# Reading a minibinder's interface with an antibiotic biosynthesis monooxygenase

The target is an antibiotic biosynthesis monooxygenase from Nocardioidaceae, or possibly one domain of it. Its site combines a helical surface, where arginines sit beside hydrophobic side chains, with neighboring loops that offer acidic residues and backbone groups.

Target sequence: MLVITRFRVPPAANDDFTADLRAVVDALAARPGLVDSYVGRNLDEPTLWTLTTRWQSVGAYRRALSAYDVKLATARPYAFALEEPSAYTDTFDDVVADDVVDDTNPSPGAPRRGNR

The binder is a 72-residue minibinder with an N-terminal loop and two helices.

Starting binder sequence: NNTPPPDPDGNDEPSEAELEWTKEQLRELQRMLAEAKASGAPPEIVQVLRVYVTLYKELVALEKLLLRRAAQ

The predicted pose of the binder on its target:
């Protein structure tokens, strides 16, 4: 599975954030099931950073995210993280579950086919 | 200590118990976020809690998906 976290980092915080993000990468690398990691900065908007990680499974990611050392490492730099969906399947899976949504409106305008 | 139950064999297929544990973590994070906002916690603390709420919502959705596929 793939996890893409984006951060908006003011230039004044660059040095501290770089050190903090390296600590996050190191903490994640100590966890079983991390396949790859990549840190990037947007060429047009250098305040926009990405941390991309690839995990052998959802379980590996869940265990890593729950680990004390990962929680500790993320506590400061993740204040710059964008509040957005970050977890992706590694295939064109046809199932995108929405059963965690509110209890009412399956809007007719939304394409919802066969995911229940 | 609210440590998740480890998968006994590490096969990464979620159980109903693991899904329920993840839902409990999400509820706790949502409570912590509400308390932080009500108490005027620093904006960086509130933001980290929002990010973790988002991450755990995704985990709940993924664990539900995997349980449904295993039940086919």
């Amino acid at each position: 599975m793939l996890v893409i976290t984006r951060f908006r980092v003011p230039p004044a915080a660059n040095d501290d954030f770089t050190a903090d993000l390296r600590a996050v990468v190191d903490a994640l690398a100590a966890r079983p099931g991390l396949v790859d990691s990549y840190v990037g900065r947007n060429l047009d908007e250098p305040t926009l950073w990405t941390l991309t990680t690839r995990w052998q499974s959802v379980g590996a990611y869940r265990r890593a995210l729950s680990a004390y050392d990962v929680k500790l490492a993320t506590a400061r730099p993740y204040a710059f993280a964008l509040e957005e969906p970050s977890a992706y399947t590694d295939t064109f899976d046809d199932v995108v579950a929405d059963d965690v949504v509110d209890d009412t409106n399956p809007s007719p305008g939304a394409p919802r086919r066969g995911n229940r | 200590n609210n440590t998740p139950p480890p998968d006994p064999d590490g096969n990464d297929e979620p159980s109903e118990a693991e899904l329920e544990w993840t839902k409990e973590q999400l509820r706790e994070l949502q409570r912590m976020l509400a308390e932080a906002k009500a108490s005027g916690a620093p904006p960086e603390i509130v933001q980290v809690l929002r990010v973790y709420v988002t991450l755990y919502k995704e985990l709940v959705a993924l664990e539900k998906l995997l349980l449904r596929r295993a039940a086919q």

All structures and effects on binding here are computed, not measured, and rest on how a structure prediction model judges the interface. Each candidate makes replacements in the running best, which at first is the starting design.

## Helix 2 across the target's helices and loop

What happens when L59D and E63D put two aspartates on the binder's helix 2?

Prediction: This candidate is a far poorer predicted binder. Binder L59 lies against target Y61 and R62, whereas D59 touches target R62 and L65. Binder D63 keeps the salt bridge to R62, but the pose shifts and packing is lost elsewhere. Burying a charge in place of leucine is a likely cost, though neither replacement is tested alone.

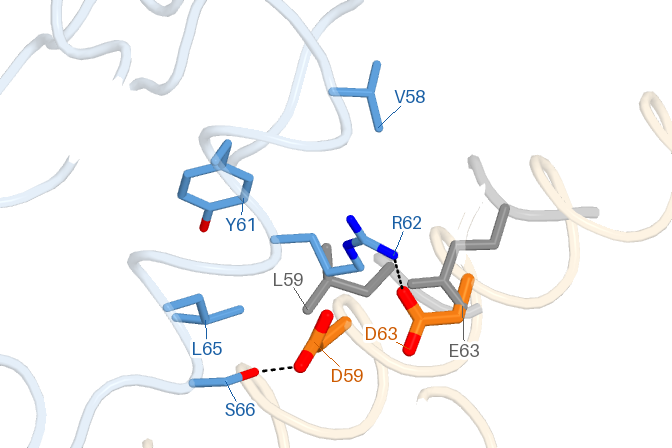
L59D and E63D near target Y61, R62 and L65, with old side chains gray, new ones orange and target residues blue. These views use one predicted model apiece and draw its polar contacts as dashes; only those that persist from model to model count as bonds in the text.

How does helix 2 fare with R50K and E58I?

Prediction: It comes out far behind in the prediction. Binder E58 rests on the target's P85–A87 loop, hydrogen bonding to the S86 side chain and the backbone of S86 and A87. An isoleucine side chain cannot make those bonds and only grazes S86. Binder K50 also loses the arginine's contact with target E83, and the shifted binder lets go of target A81.

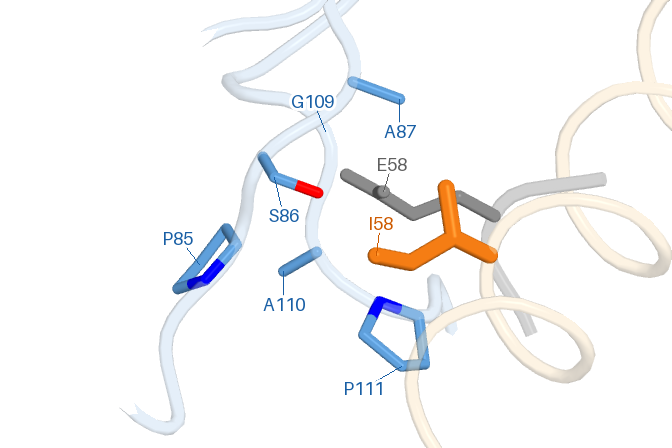
E58I beside target P85, S86 and A87.

What if E58I is paired instead with P4N, in the binder's loop?

Prediction: The candidate is expected to be a weaker binder. Neither proline nor asparagine at position 4 holds a target contact, while I58 again gives up the hydrogen bonds and the pose moves. Losing the glutamate is therefore the likelier cause.

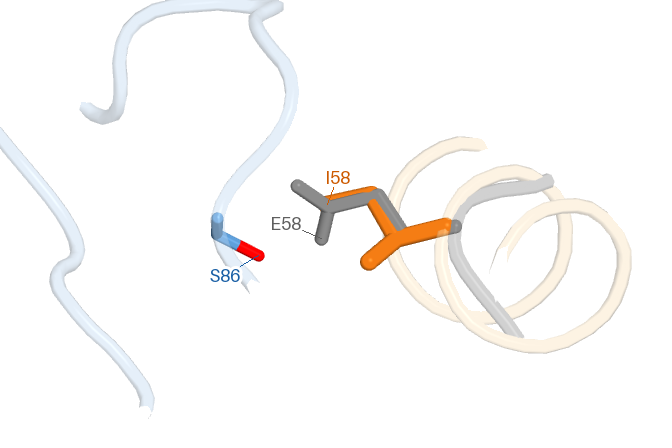
E58I near target S86, with the old binder laid onto the new pose.

What do E58D and L59E, adjacent acids on helix 2, do?

Prediction: The pair is computed to be strongly unfavorable. Binder D58, though shorter, preserves the hydrogen bonds to target S86 and A87. Binder E59 touches target R62 but loses Y61, and binder Y52 comes off target L65. Suspicion falls mainly on position 59, where an acid again displaces hydrophobic packing.

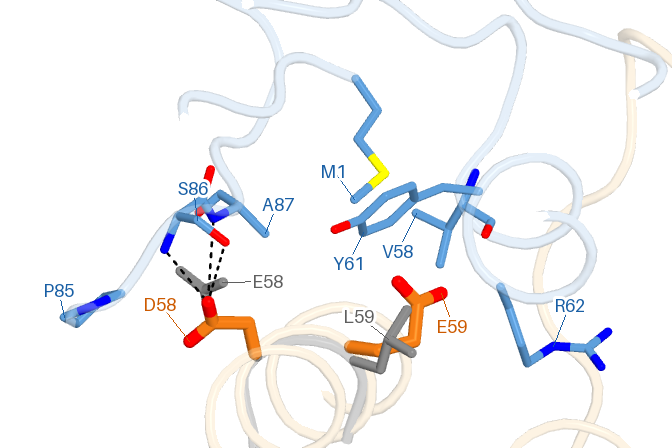
E58D and L59E among target Y61, R62, P85, S86 and A87.

## The flanks and middle of the interface

What follows from D12S in the binder's loop and R68H near the end of helix 2?

Prediction: Predicted binding is about unchanged, and the running best stays. Binder D12 hydrogen bonds to target S57 and forms a salt bridge with R63, while serine merely brushes S57. Histidine drops binder R68's glancing contact with target R116. These outlying interactions appear to contribute little.

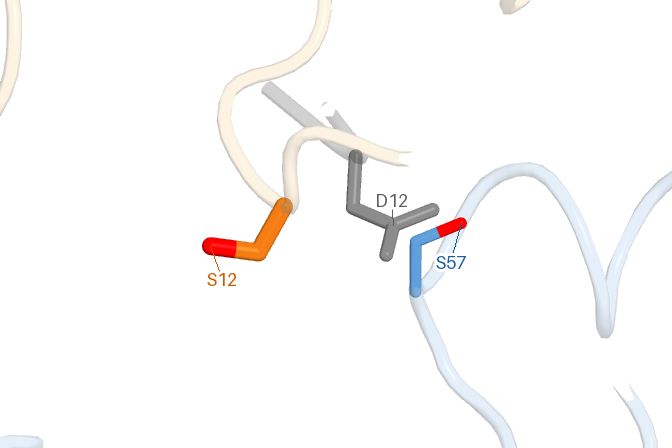
D12S near target S57, with the old binder overlaid on the new pose.

How does the middle of helix 2 respond to T54K and E58F?

Prediction: A much weaker binder is expected. Binder K54 leans on target E83, which threonine hardly reaches, but F58 finds no lasting contact and the pose shifts. Like isoleucine, phenylalanine lacks the hydrogen bond acceptors that the target's loop seems to call for.

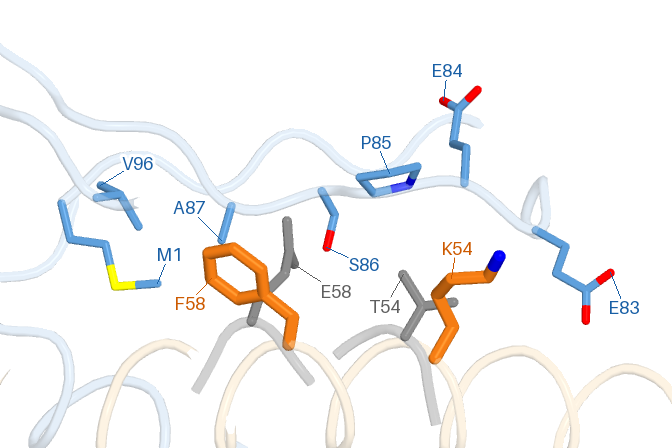
T54K and E58F along the target loop from E83 to A87.

Where do T22S on helix 1 and E63R on helix 2 leave the design?

Prediction: They leave it far behind in the prediction. Binder position 22 only skims target R62 with either side chain. At position 63, a salt bridge to R62 gives way to two positive charges close together, and the pose moves. Repulsion is the natural inference.

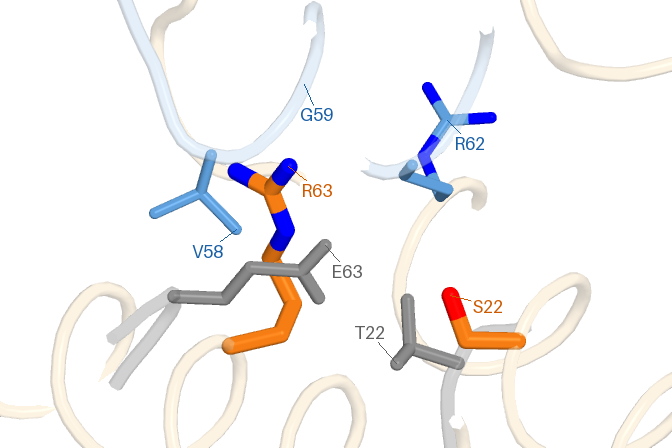
T22S and E63R near target V58, G59 and R62.

What comes of T54Q and L55M, side by side on helix 2?

Prediction: This is a better predicted binder, and it becomes the running best. Binder Q54 settles against target E84, while M55 keeps leucine's contact with target L65 and also reaches Y78. As the pose shifts, binder W21 meets target S66, although binder E58 loses its bond to the A87 backbone. The longer side chains plausibly fill the interface better, but the credit cannot be divided.

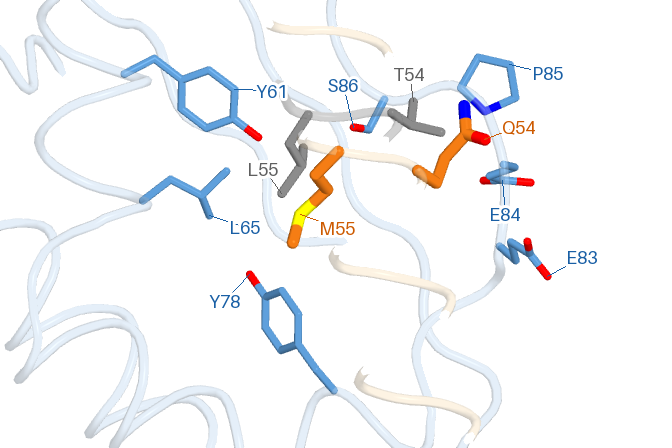
T54Q and L55M with target L65, Y78 and E84.

With Q54 and M55 carried forward, what do P8A in the loop and Y52W on helix 2 do?

Prediction: The pair is computed to be roughly neutral and is not kept. Binder position 8 makes no stable contact either way. Binder W52 retains packing with target L65 and T74 and adds K71, but gives up tyrosine's hydrogen bond to T74. In the shifted pose binder M55 also leaves target Y78, so gains and losses may cancel.

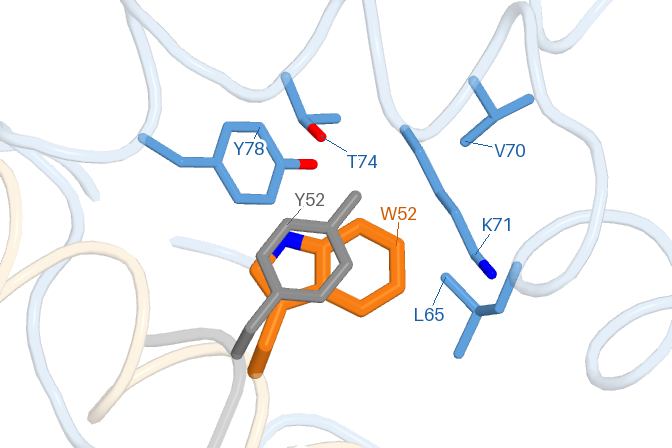
Y52W among target L65, K71 and T74.

## Around the target's arginines and hydrophobic patch

What is the effect of T3E and G10T, both in the binder's loop?

Prediction: The candidate comes out about level in the prediction, so the running best stands. Binder E3 gains only a faint touch on target S57, and position 10 stays unengaged. The pose shifts and binder Y52 loses target L65, with little apparent consequence.

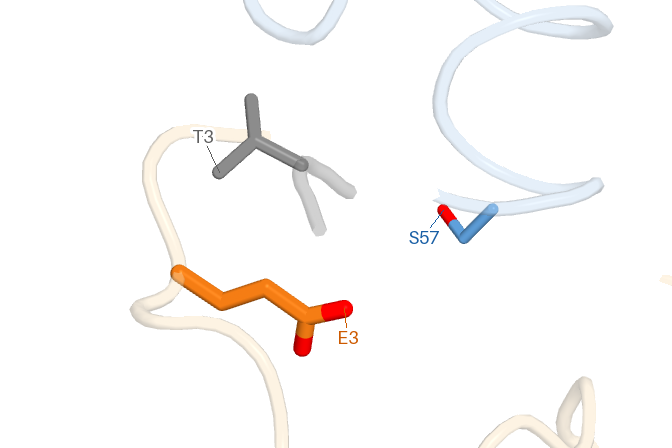
T3E near target S57, with the old binder superposed on the new pose.

How about two isoleucines, E18I on helix 1 and V51I on helix 2?

Prediction: The candidate is expected to be a stronger binder and takes over as the running best. Binder V51 touches target A81, and the larger I51 spans Y78, A81 and E83. Binder I18 still lies against target R62 but surrenders glutamate's salt bridges to R62 and R63, while binder D7 and D9 gain bridges to those arginines. Fuller packing at 51 is a plausible reason, though position 18 may contribute too.

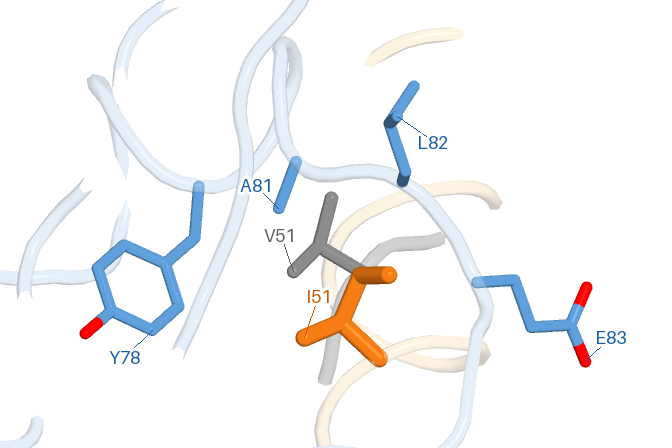
V51I beside target Y78, A81 and E83.

Starting from that design, what do I18R on helix 1 and L62V on helix 2 bring?

Prediction: Together they are computed to be unfavorable. Binder R18 still contacts target R62 but now sets a positive charge beside it. Binder V62 keeps target V58 and loses leucine's reach to M1. Repulsion, reduced packing or both could be responsible.

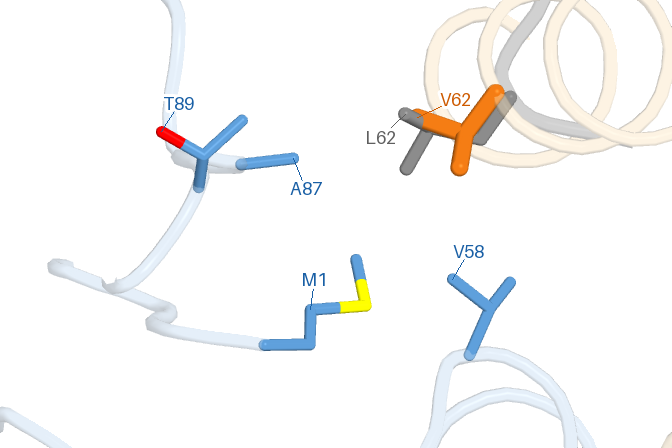
L62V near target M1 and V58.

What happens with two tyrosines, D7Y in the loop and L59Y on helix 2?

Prediction: The result is a much poorer predicted binder, in a different pose. Binder Y7 trades salt bridges with target R62 and R63 for packing against R62 and S66. Binder Y59 leaves target Y61 and R62 for L65. The ring may be too bulky for leucine's place, though such a rearrangement makes the cause hard to assign.

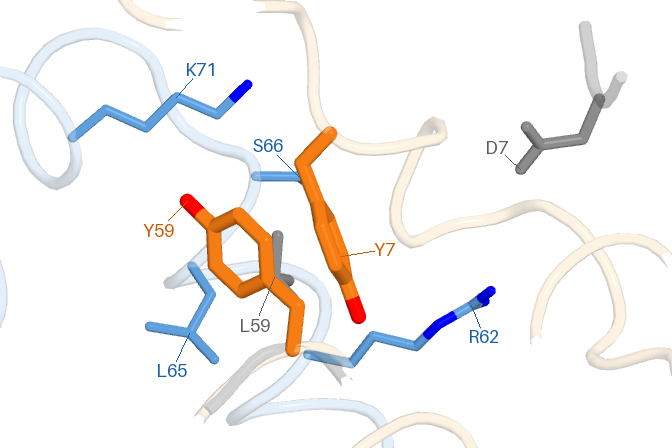
D7Y and L59Y with target R62, L65 and S66, the old binder laid onto the new pose.

What if two aromatic residues turn polar, through W21D on helix 1 and Y52Q on helix 2?

Prediction: The change is computed to be highly unfavorable. Binder W21 covers target R62 and S66, and binder Y52 nestles among target L65, K71 and T74, hydrogen bonding to T74. Neither new side chain holds a contact, and the pose shifts. One or both rings probably supply important packing.

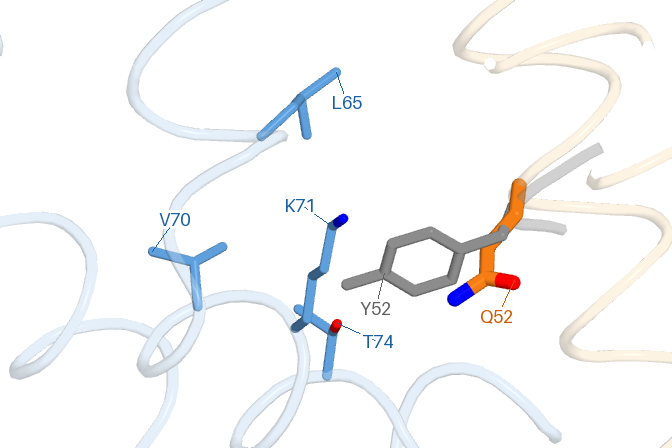
Y52Q beside target L65, K71 and T74.

## The binder's loop and its neighbors at the site

How do N11D in the loop and T22Q on helix 1 compare with the running best?

Prediction: They come out behind in the prediction. Both original residues make only glancing contact. Now the backbone of binder D11 hydrogen bonds to target R63 and binder Q22 rests on R62, while binder D9 loses target P32. These contacts, mostly gains, do not explain the result.

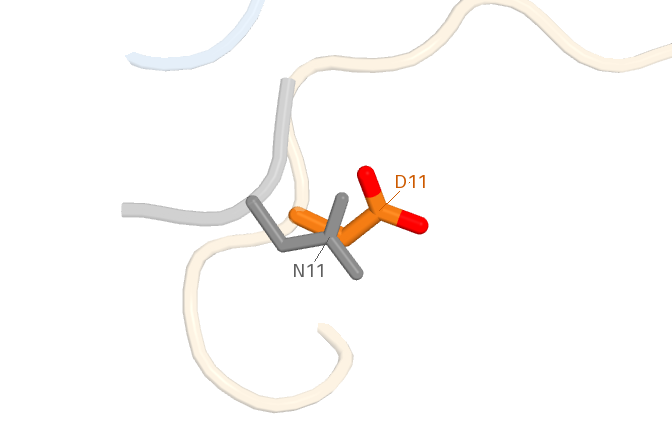
N11D, with no target residue close enough to be drawn.

What about exchanging two of the loop's acids, with D7Q and D9K?

Prediction: Binding is expected to be much the same, and neither replacement is kept. Binder Q7 swaps salt bridges to the target's arginines for hydrogen bonds to R62 and S66. Binder K9 loses the contacts with target P32 and R63. The original salt bridges seem dispensable, perhaps because water competes for them.

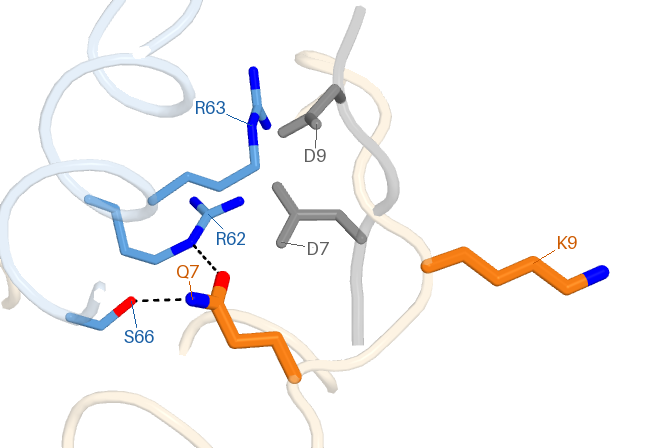
D7Q and D9K near target R62, R63 and S66, with the old binder overlaid on the new pose.

What do E44L and Y56Q do on helix 2?

Prediction: They give a poorer predicted binder. Binder L44 sits against target A79, which glutamate scarcely reaches, but Q56 loses tyrosine's packing with target L65. Elsewhere, binder Y52 and E58 gain hydrogen bonds to the target backbone while D7 and D9 lose contacts. The missing ring is a reasonable suspect, though it is not isolated.

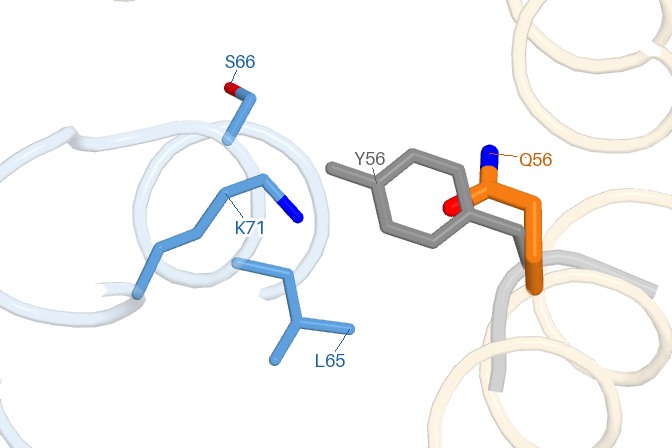
Y56Q near target L65, S66 and K71.

## What this target wants from a binder

The best design overall carries E18I, V51I, T54Q and L55M. It is a far better predicted binder than the start, and its interface is modelled with confidence.

Final binder sequence: NNTPPPDPDGNDEPSEAILEWTKEQLRELQRMLAEAKASGAPPEIVQVLRIYVQMYKELVALEKLLLRRAAQ

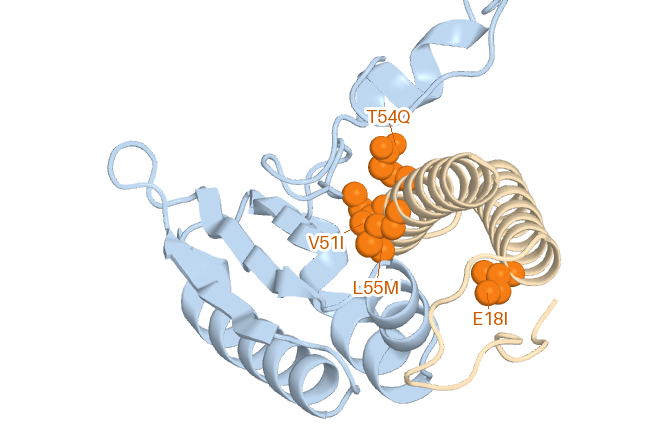
The final complex, with the target pale blue, the binder pale orange and side chains that differ from the start as orange spheres.

The predictions favor a hydrophobic face on helix 2 that covers target Y61, L65, Y78 and A81. On the binder, that means isoleucine at 51, methionine at 55, leucine at 59 and aromatic rings at 52 and 56, with tyrosine and tryptophan about equal at 52. Binder L62 extends this face to target M1 and V58, and binder Q54 reaches target E84. From helix 1, I18 and W21 lie against target R62. Because the replacements come in pairs, each single preference is an inference.

The predictions also favor two acids on the binder: E58, to hydrogen bond with the target loop at S86, and E63, to pair with target R62. They disfavor isoleucine or phenylalanine at binder position 58, an acid or tyrosine at 59, arginine at 18 or 63, and smaller polar residues in place of the interface rings. The binder's N-terminal loop tolerates several changes, and its salt bridges appear to matter less to predicted binding than the fit of the helices.